Edits to an antibody Fv against a lettuce F-box protein

The starting design was an antibody Fv, with heavy-chain (HC) and light-chain (LC) variable domains, modelled against the C-terminal part of a sequence from the COI1 F-box domain-containing protein of Lactuca sativa. Nothing was measured in the laboratory: every structure and outcome was computed.

Target sequence: MNGRSLETLDIQFCRLSDDMVLKHLKPLLNLRVLDISYCRKFTAKSLVAFGNQCTSLIHLKRNNYPTKEFPAMDDSEAKAIADTMPKLQHLKLWFGRFGDSGLCEILSKCKYLKHLDIRACWNVKLEGNLKKMCQKLVCFRIHDCKFIESDLYDMIFPNGLGYKDPFTQLEARSNQF

Starting design: VH: QVQLVQSGAEVKKPGSSVKVSCKASGGTLSNLVISWVRQAPGQGLEWMGWILSLFELTNYAQKFQGRVIITADESSNTAYMELNSLKSEDTAVYYCAKIMSSTRGGWIYLPGSALDIWGQGTMVTVSS VL: DIVLTQTPLSLPVSLGDQASISCRSSQSVVYSDGNTYLHWYLQKPGQSPKLLIYKVSERASGVPDRFSGSGSGTDFTLKISRVEAEDLGVYFCSQKGRGGRITFGAGTKLELK

Folding the sequences together gives this model.
């Protein structure tokens, strides 16, 4: 209701949980650009909720945190994106935890995808047909060297973890409009 | 062994801009963090900012925020520092320098922002 | 930001003297990972700065062992056990802040009496 005309939503670094998203997110039918990067408490559940409520999405940024440990493979967010966001044209997934299987699901189901940035998705190997599928994109970025994630954490977050409270952003827009 | 070679000296008028280049050899620019440091005649060192081009990341010193633009061109292996709205107090030698790194098991470590390789410096003179 | 204060600003010496240069920070420079990223550079006349000491006490490659660094918390010292002619110039301390930001001290000029 409060965001029905909204075309762009940037809630980077929010501290909301999946449960809060599931309880409070309403349809944003005109939303085309979503940035939910660095939202530490979001999992694939939040991505499904956003995908189901934001049916016009064409640009998603979901950069994850670099970690102090080597990240384990987890395809769940990639599957959520592939299953619920078939209209995506631009996708940015820095530090994604998915491997080739998750990438294959995205490329197969997001048929309008033109721009893909998967830098620091260290579990992606581009084996089999994946290299060819990525070569068909207008713009494809992947890393050519591996930086240790604890060092990158300091560079990406120069003031420490900068959580923006999404309730404050949503409330502020509600009060103004 | 990385080497950094900078563009030549420039003379500029107040209010104009300067763009200094820093070409890397012996290493790929996207694997480096390039910092820019200036030194006015007879003065100390001032850090201006850095770039890690792989992730399109820049960080600027507060003093230069809004006037400095640090960029990189991966195809020419060259970093750039552009300083706008020049004033006479911007007369200085401008250095590019590499943040120290090490490689272990295919991973790059950036352990402390020590500047281990410096360019030769570029004198920029701002006078009317 | 952290301010680094070097003392003295000028240090006249004779060759063969022991020299000691102080760098004091306005607040602790112990980084979030527990390391102290306090570095020393020498700039000889007409040259680019060169890294001497990193992480308080580690000598950079090719730096003679007459150079030593020490300190903790907010107080750091560079020592030269026996000054040689090639050691003359300006010494800067620096530190790593958040986001790889860098702060320099004002410098200490090591010069002949």
């Amino acid at each position: 209701m409060n965001g029905r005309s909204l075309e762009t939503l940037d809630i980077q670094f929010c501290r909301l949980s999946d449960d809060m998203v599931l309880k409070h997110l309403k349809p944003l039918l005109n939303l085309r650009v979503l940035d939910i990067s660095y939202c530490r408490k979001f999992t694939a559940k939040s991505l499904v909720a956003f995908g189901n409520q934001c049916t016009s999405l064409i640009h998603l940024k979901r950069n994850n945190y670099p970690t102090k440990e080597f990240p384990a493979m987890d395809d769940s967010e990639a599957k959520a994106i592939a299953d619920t966001m078939p209209k995506l044209q631009h996708l940015k997934l820095w530090f994604g935890r998915f491997g080739d299987s998750g990438l294959c699901e995205i490329l197969s189901k997001c048929k309008y995808l033109k721009h893909l940035d998967i830098r620091a998705c260290w579990n992606v190997k581009l084996e089999g047909n994946l290299k060819k599928m990525c070569q068909k994109l207008v713009c494809f970025r992947i890393h050519d060297c591996k930086f240790i994630e604890s060092d990158l954490y300091d560079m990406i977050f120069p003031n420490g973890l900068g959580y923006k409270d999404p309730f404050t952003q949503l409330e502020a827009r509600s009060n103004q409009f | 062994q990385v080497q950094l070679v900078q563009s030549g000296a420039e003379v500029k008028k107040p209010g104009s801009s300067v763009k200094v280049s820093c070409k890397a050899s012996g290493g790929t620019l996207s694997n480096l963090v390039i910092s820019w440091v200036r030194q006015a005649p007879g003065q100390g060192l001032e850090w201006m900012g850095w770039i890690l081009s792989l992730f399109e990341l820049t960080n600027y010193a507060q003093k230069f925020q809004g006037r400095v633009i640090i960029t990189a061109d991966e195809s020419s292996n060259t970093a750039y520092m552009e300083l706008n709205s020049l004033k006479s107090e911007d007369t200085a030698v401008y250095y590019c320098a590499k943040i120290m790194s090490s490689t272990r098991g295919g991973w790059i470590y950036l352990p402390g922002s020590a500047l281990d390789i410096w360019g030769q410096g570029t004198m920029v003179t701002v006078s009317s | 930001d952290i301010v680094l204060t070097q003392t003295p600003l000028s240090l006249p010496v004779s060759l063969g003297d022991q020299a000691s240069i102080s760098c004091r920070s306005s607040q602790s420079v112990v980084y979030s990972d527990g390391n102290t990223y306090l570095h020393w550079y020498l700039q000889k006349p007409g040259q680019s700065p060169k890294l001497l000491i990193y992480k308080v006490s580690e000598r950079a490659s090719g730096v003679p062992d007459r150079f030593s660094g020490s300190g903790s918390g907010t107080d750091f010292t560079l020592k030269i056990s026996r000054v040689e002619a090639e050691d003359l110039g300006v010494y800067f301390c620096s530190q790593k802040g958040r986001g790889g930001r860098i702060t320099f001290g004002a410098g200490t000029k090591l010069e002949l009496k």

Numbering is sequential along each chain, and residues without HC or LC belong to the target. CDR-H3 lay along the loop from C145 to I148 and reached D151 in a helical stretch. CDR-H2 covered W94, R119, F147, L152, M155 and I156, while CDR-H1 met D144 and C145. The LC mainly engaged D154. Each candidate was made from, and compared with, the best design so far.

Candidate 1. Introducing HC L110N into CDR-H3 greatly decreased predicted affinity. The leucine had packed against F147 and D151, with its backbone hydrogen-bonded to D151. The candidate could not be placed reliably on the target, so its contacts were unknown. A polar amide was probably a poor substitute for this nonpolar packing.

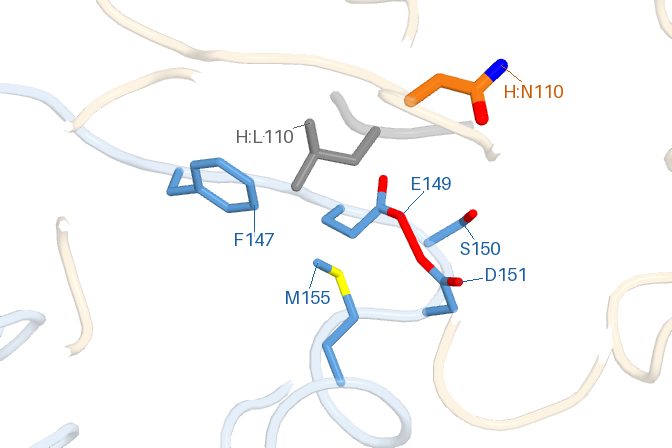
HC L110N near F147, D151 and M155, with the old side chain gray, the new one orange and target residues blue. Here and below, any dashes link polar atoms that lie close in one sampled model; the text counts only contacts that most of the models share.

Candidate 2. The predicted outcome of HC L52D with HC S53N, both in CDR-H2, was a large loss of binding. HC L52 had rested on F147, while HC S53 only grazed R119. No dependable arrangement of the complex emerged. Burying a charge beside F147 could have been costly, but the two edits were not tested separately.

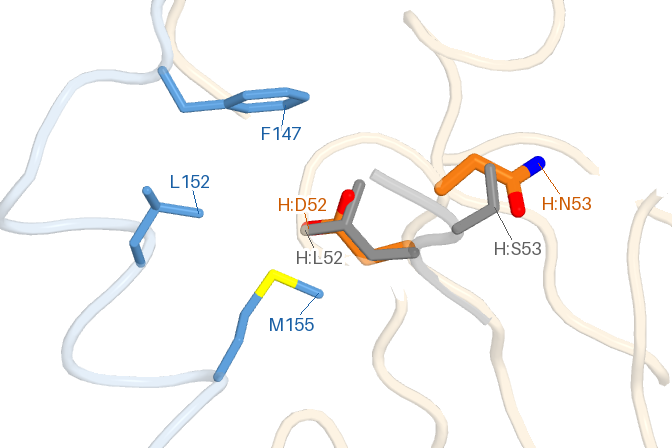
HC L52D and HC S53N laid onto the earlier design's pose, near F147, L152 and M155.

Candidate 3. With LC G100F in CDR-L3, the complex was predicted to form more readily. The glycine had made no lasting contact, whereas phenylalanine packed against D151, D154 and M155. HC L110 also reached M155, although HC E74 lost its salt bridge to R141. The ring appeared to cover unused helical surface, and this became the best design so far.

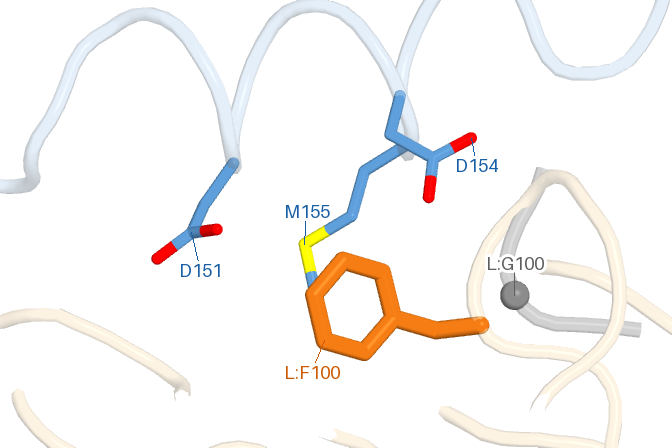
LC G100F with D151, D154 and M155.

Candidate 4. Introducing HC F55Y into CDR-H2 decreased predicted affinity. Tyrosine kept the packing on W94, R119, A120 and L152 and added F95. Elsewhere, HC S30 lost its hydrogen bond to D144, and HC E56 lost a salt bridge to R141 while gaining one to K92. Accommodating a hydroxyl in this largely nonpolar site may have shifted the binder.

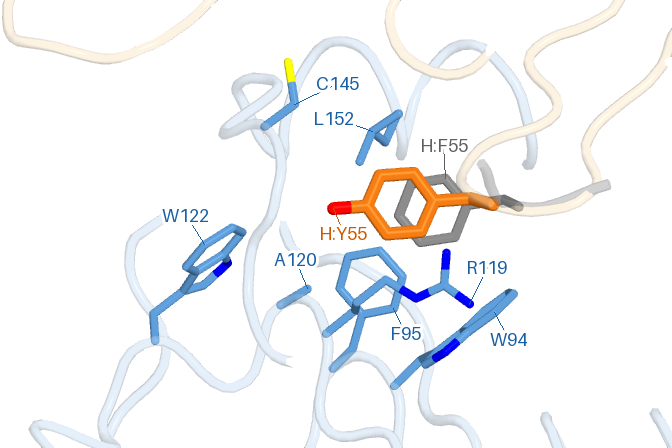
HC F55Y near W94, F95, R119, A120 and L152, with the old binder laid onto the new pose.

Candidate 5. The computed outcome of LC R98D in CDR-L3 was no real change in binding. Arginine had hydrogen-bonded to the backbone of P158, and aspartate lay against N159 instead. Tolerance of a charge reversal suggested that this side chain contributed little. The edit was not kept.

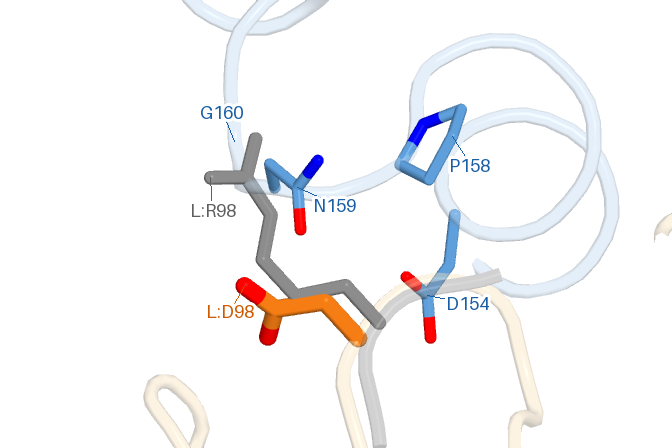
LC R98D with D154, P158, N159 and G160.

Candidate 6. With HC L52I, the complex was expected to form about as readily as before. Isoleucine exchanged packing on F147 for packing on L152, M155 and I156, while HC L110 lost touch with M155. A nonpolar side chain of the same size apparently served equally well, and leucine was retained.

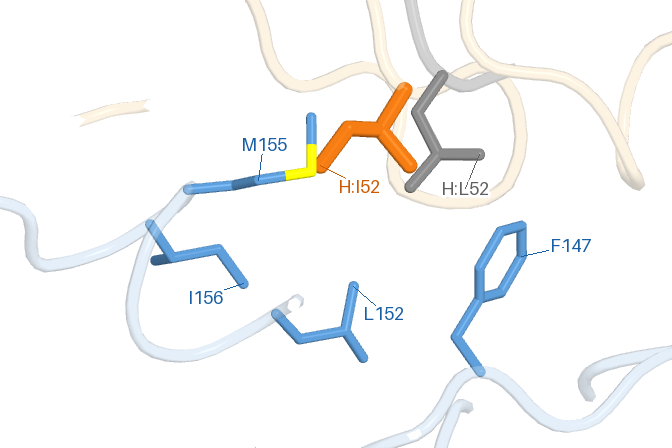
HC L52I with F147, L152, M155 and I156.

Candidate 7. Introducing HC N31Y into CDR-H1 lowered predicted affinity. Tyrosine kept the contact with C145 and added packing and a hydrogen bond at D144. However, HC S30 lost its own bond to D144, HC L54 left H143, and HC E56 lost its salt bridge to R141. The bulky ring may have gained its contacts at its neighbours' expense.

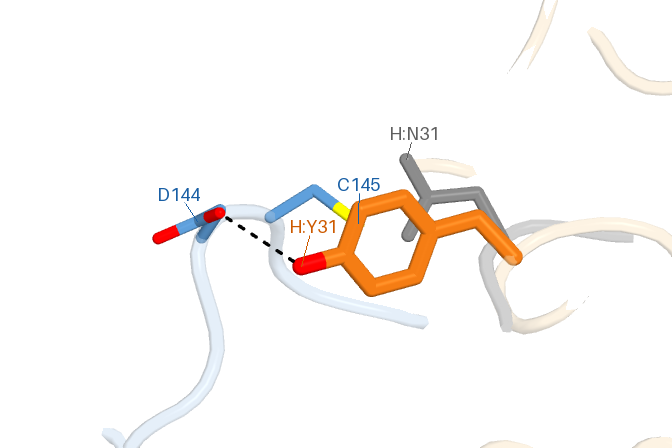
HC N31Y near D144 and C145, with the old binder laid onto the new pose.

Candidate 8. The modelled outcome of HC I108W in CDR-H3 with LC Y31K in CDR-L1 was essentially unchanged binding. Like isoleucine, tryptophan packed on C145 and F147 and made backbone-to-backbone hydrogen bonds with K146 and I148. Lysine gave up the tyrosine's hydrogen bond to D154 and found no stable partner. The edits could have been individually neutral or offsetting, and neither was kept.

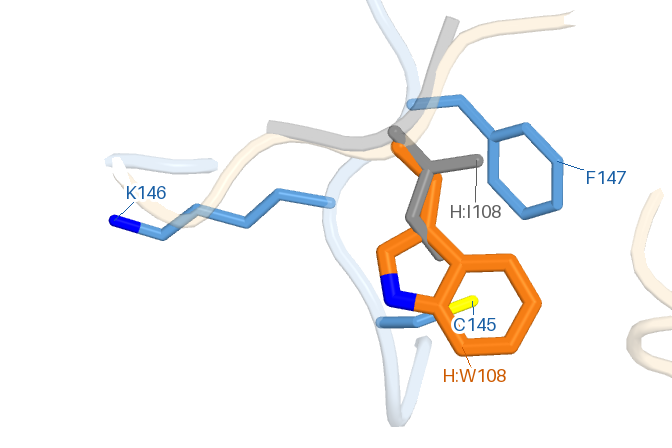
HC I108W with C145, K146 and F147.

Candidate 9. With HC S30R in CDR-H1 and HC W107Y in CDR-H3, the complex was predicted to form more readily. Arginine replaced serine's hydrogen bond to D144 with a salt bridge and also bonded to the backbone of I142, while HC N31 gained a hydrogen bond to D144. Tyrosine preserved tryptophan's packing on F70, W122, K146, F147 and I148. The charge pairing was a plausible cause, but neither edit was isolated. Both entered the best design so far.

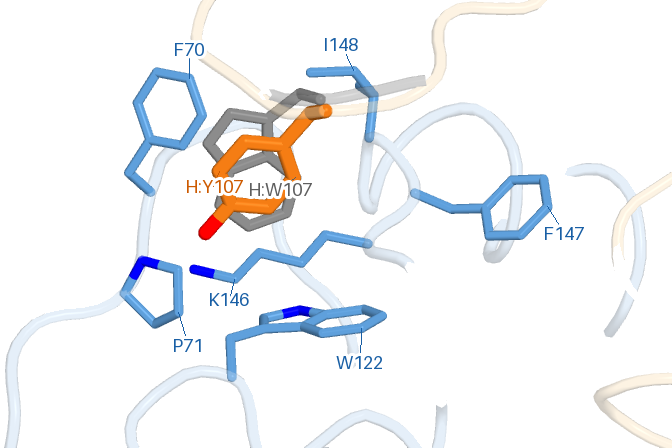
HC W107Y with F70, W122, K146, F147 and I148.

Candidate 10. Introducing HC L52W sharply decreased predicted affinity. Tryptophan retained the contact with F147 and added L152 and M155, so the contacts alone did not explain the loss. Since leucine and isoleucine both suited this position, the indole was probably too large.

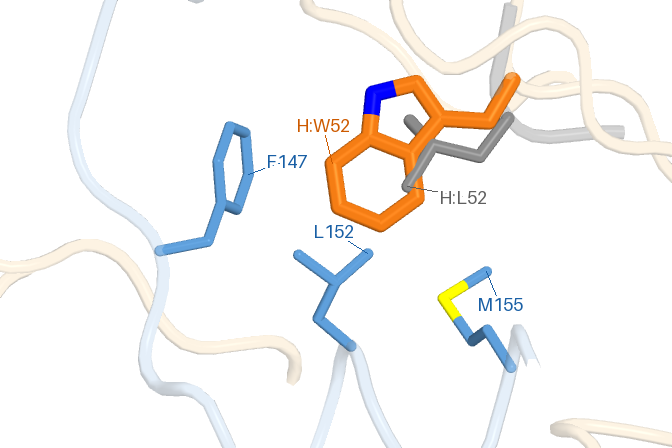
HC L52W with F147, L152 and M155.

Candidate 11. The predicted outcome of LC F100M was no real change in binding. Methionine gave up the ring's packing on D151 and D154 but stayed on M155, and its backbone hydrogen-bonded to D154. Nonpolar cover of M155 seemed to matter more than aromaticity. Phenylalanine was retained.

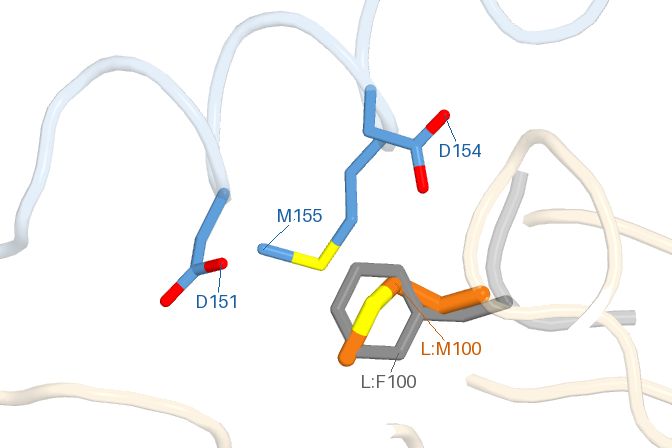
LC F100M with D151, D154 and M155.

Candidate 12. With LC F100N, the complex was expected to form less readily. Asparagine still touched M155 but no longer packed on D151 or D154, and the backbone of LC G99 lost a hydrogen bond to D154. Taken with the glycine and methionine results, this suggested a preference for a sizeable nonpolar side chain.

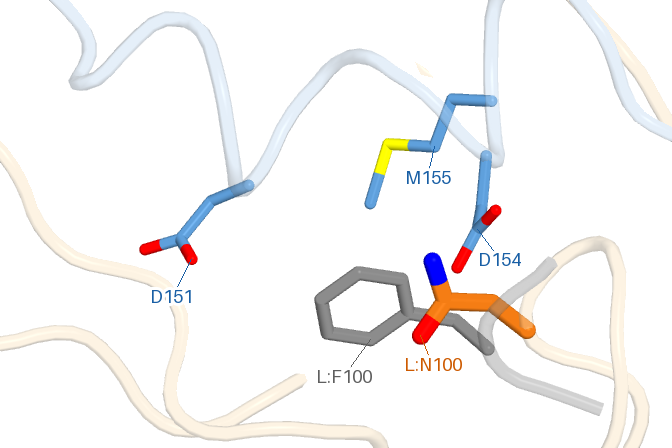
LC F100N with D151, D154 and M155.

Candidate 13. Introducing HC G106S into CDR-H3 left predicted affinity about the same. Both residues only brushed K146, so the added hydroxyl apparently had little to engage. Glycine was retained.

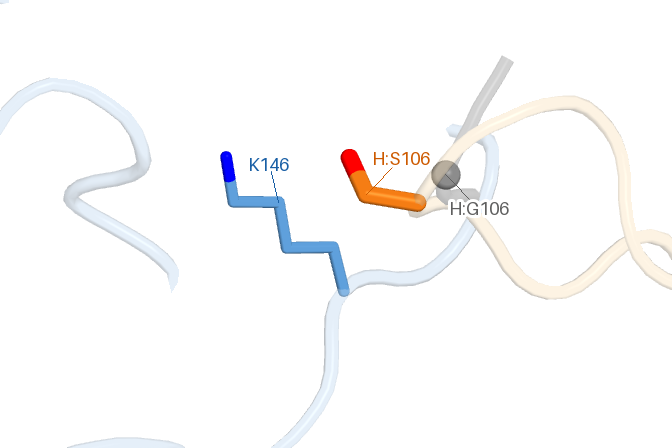
HC G106S with K146.

Candidate 14. The computed outcome of HC R30W was a large loss of binding. The salt bridge to D144 and the hydrogen bond to I142 disappeared, and tryptophan merely skimmed R119, R141 and D144. HC Y107 also lost contact with W122. This polar site had accommodated serine and arginine, both bonded to D144, and seemed unsuited to a bulky aromatic group.

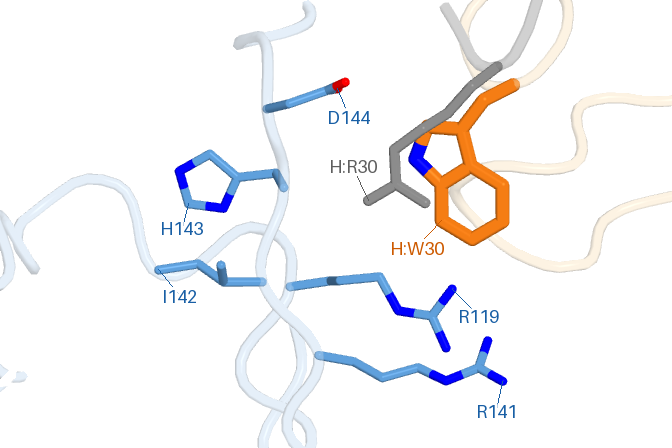
HC R30W with R119, R141, I142, H143 and D144.

Candidate 15. With HC L110R, the complex was predicted to form less readily. Arginine made a salt bridge to D151 and packed on I148, but lost leucine's backbone hydrogen bond to D151 and its packing on D151 and M155. HC Y107 also came away from W122 and F147. The new charge pair apparently could not offset the disturbed CDR-H3 packing. As with asparagine, a polar replacement fared worse than leucine.

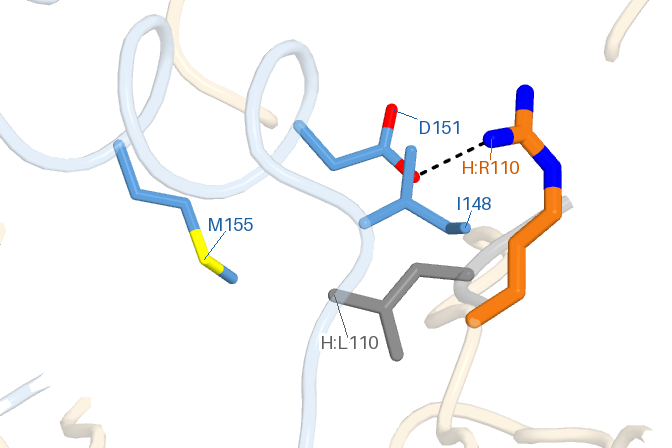
HC L110R with I148, D151 and M155.

Candidate 16. Introducing HC L54V into CDR-H2 increased predicted affinity. Valine kept the backbone hydrogen bond to R119 but gave up packing on H143 and F147, while HC R30 gained packing on D144. The shorter side chain may have eased crowding, although the contacts did not clearly account for the gain. The edit was kept.

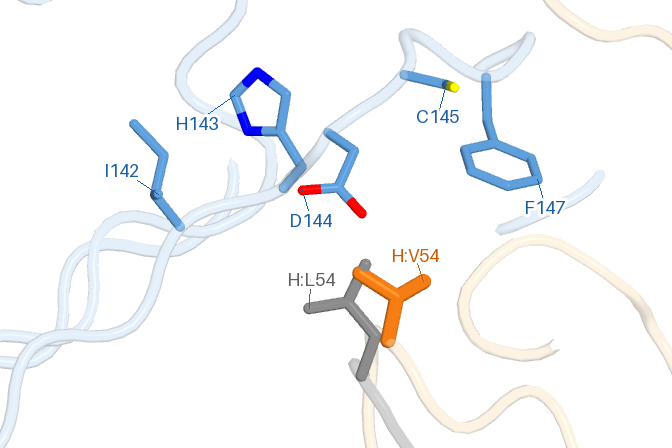
HC L54V with I142, H143, D144, C145 and F147.

The best design overall carried HC S30R, HC L54V, HC W107Y and LC G100F. It was predicted to bind far better than the starting design, and its interface was modelled with confidence.

Final design: VH: QVQLVQSGAEVKKPGSSVKVSCKASGGTLRNLVISWVRQAPGQGLEWMGWILSVFELTNYAQKFQGRVIITADESSNTAYMELNSLKSEDTAVYYCAKIMSSTRGGYIYLPGSALDIWGQGTMVTVSS VL: DIVLTQTPLSLPVSLGDQASISCRSSQSVVYSDGNTYLHWYLQKPGQSPKLLIYKVSERASGVPDRFSGSGSGTDFTLKISRVEAEDLGVYFCSQKGRGFRITFGAGTKLELK

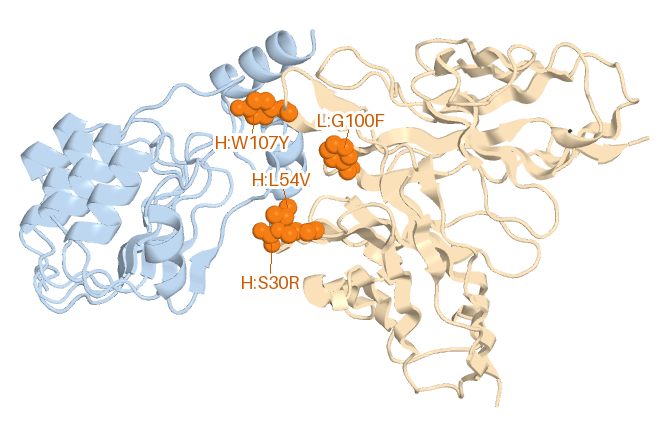
The final complex, with the target pale blue, the binder pale orange and side chains that differ from the start as orange spheres.

On this target, the predictions favored nonpolar packing around F147, L152 and M155. That meant leucine or isoleucine at HC 52, phenylalanine at HC 55, leucine at HC 110, and phenylalanine or methionine at LC 100. Valine was preferred to leucine at HC 54. CDR-H3 held the loop through an aromatic residue at HC 107 and backbone hydrogen bonds from HC 108 to K146 and I148. Polar contacts completed the modelled interface: HC R30 and HC N31 with D144, HC E56 with R119 and R141, and LC K96 with D154, although the HC 56 and LC 96 positions were never varied. LC 98 and HC 106 tolerated the edits tried.

The predictions disfavored large aromatic residues at HC 30, HC 31 and HC 52, a ring hydroxyl at HC 55, and polar replacements at HC 110 and LC 100. They also argued, less directly, against a charge at HC 52. Extra contacts, even a salt bridge, did not by themselves improve predicted binding, particularly when neighbouring contacts were lost.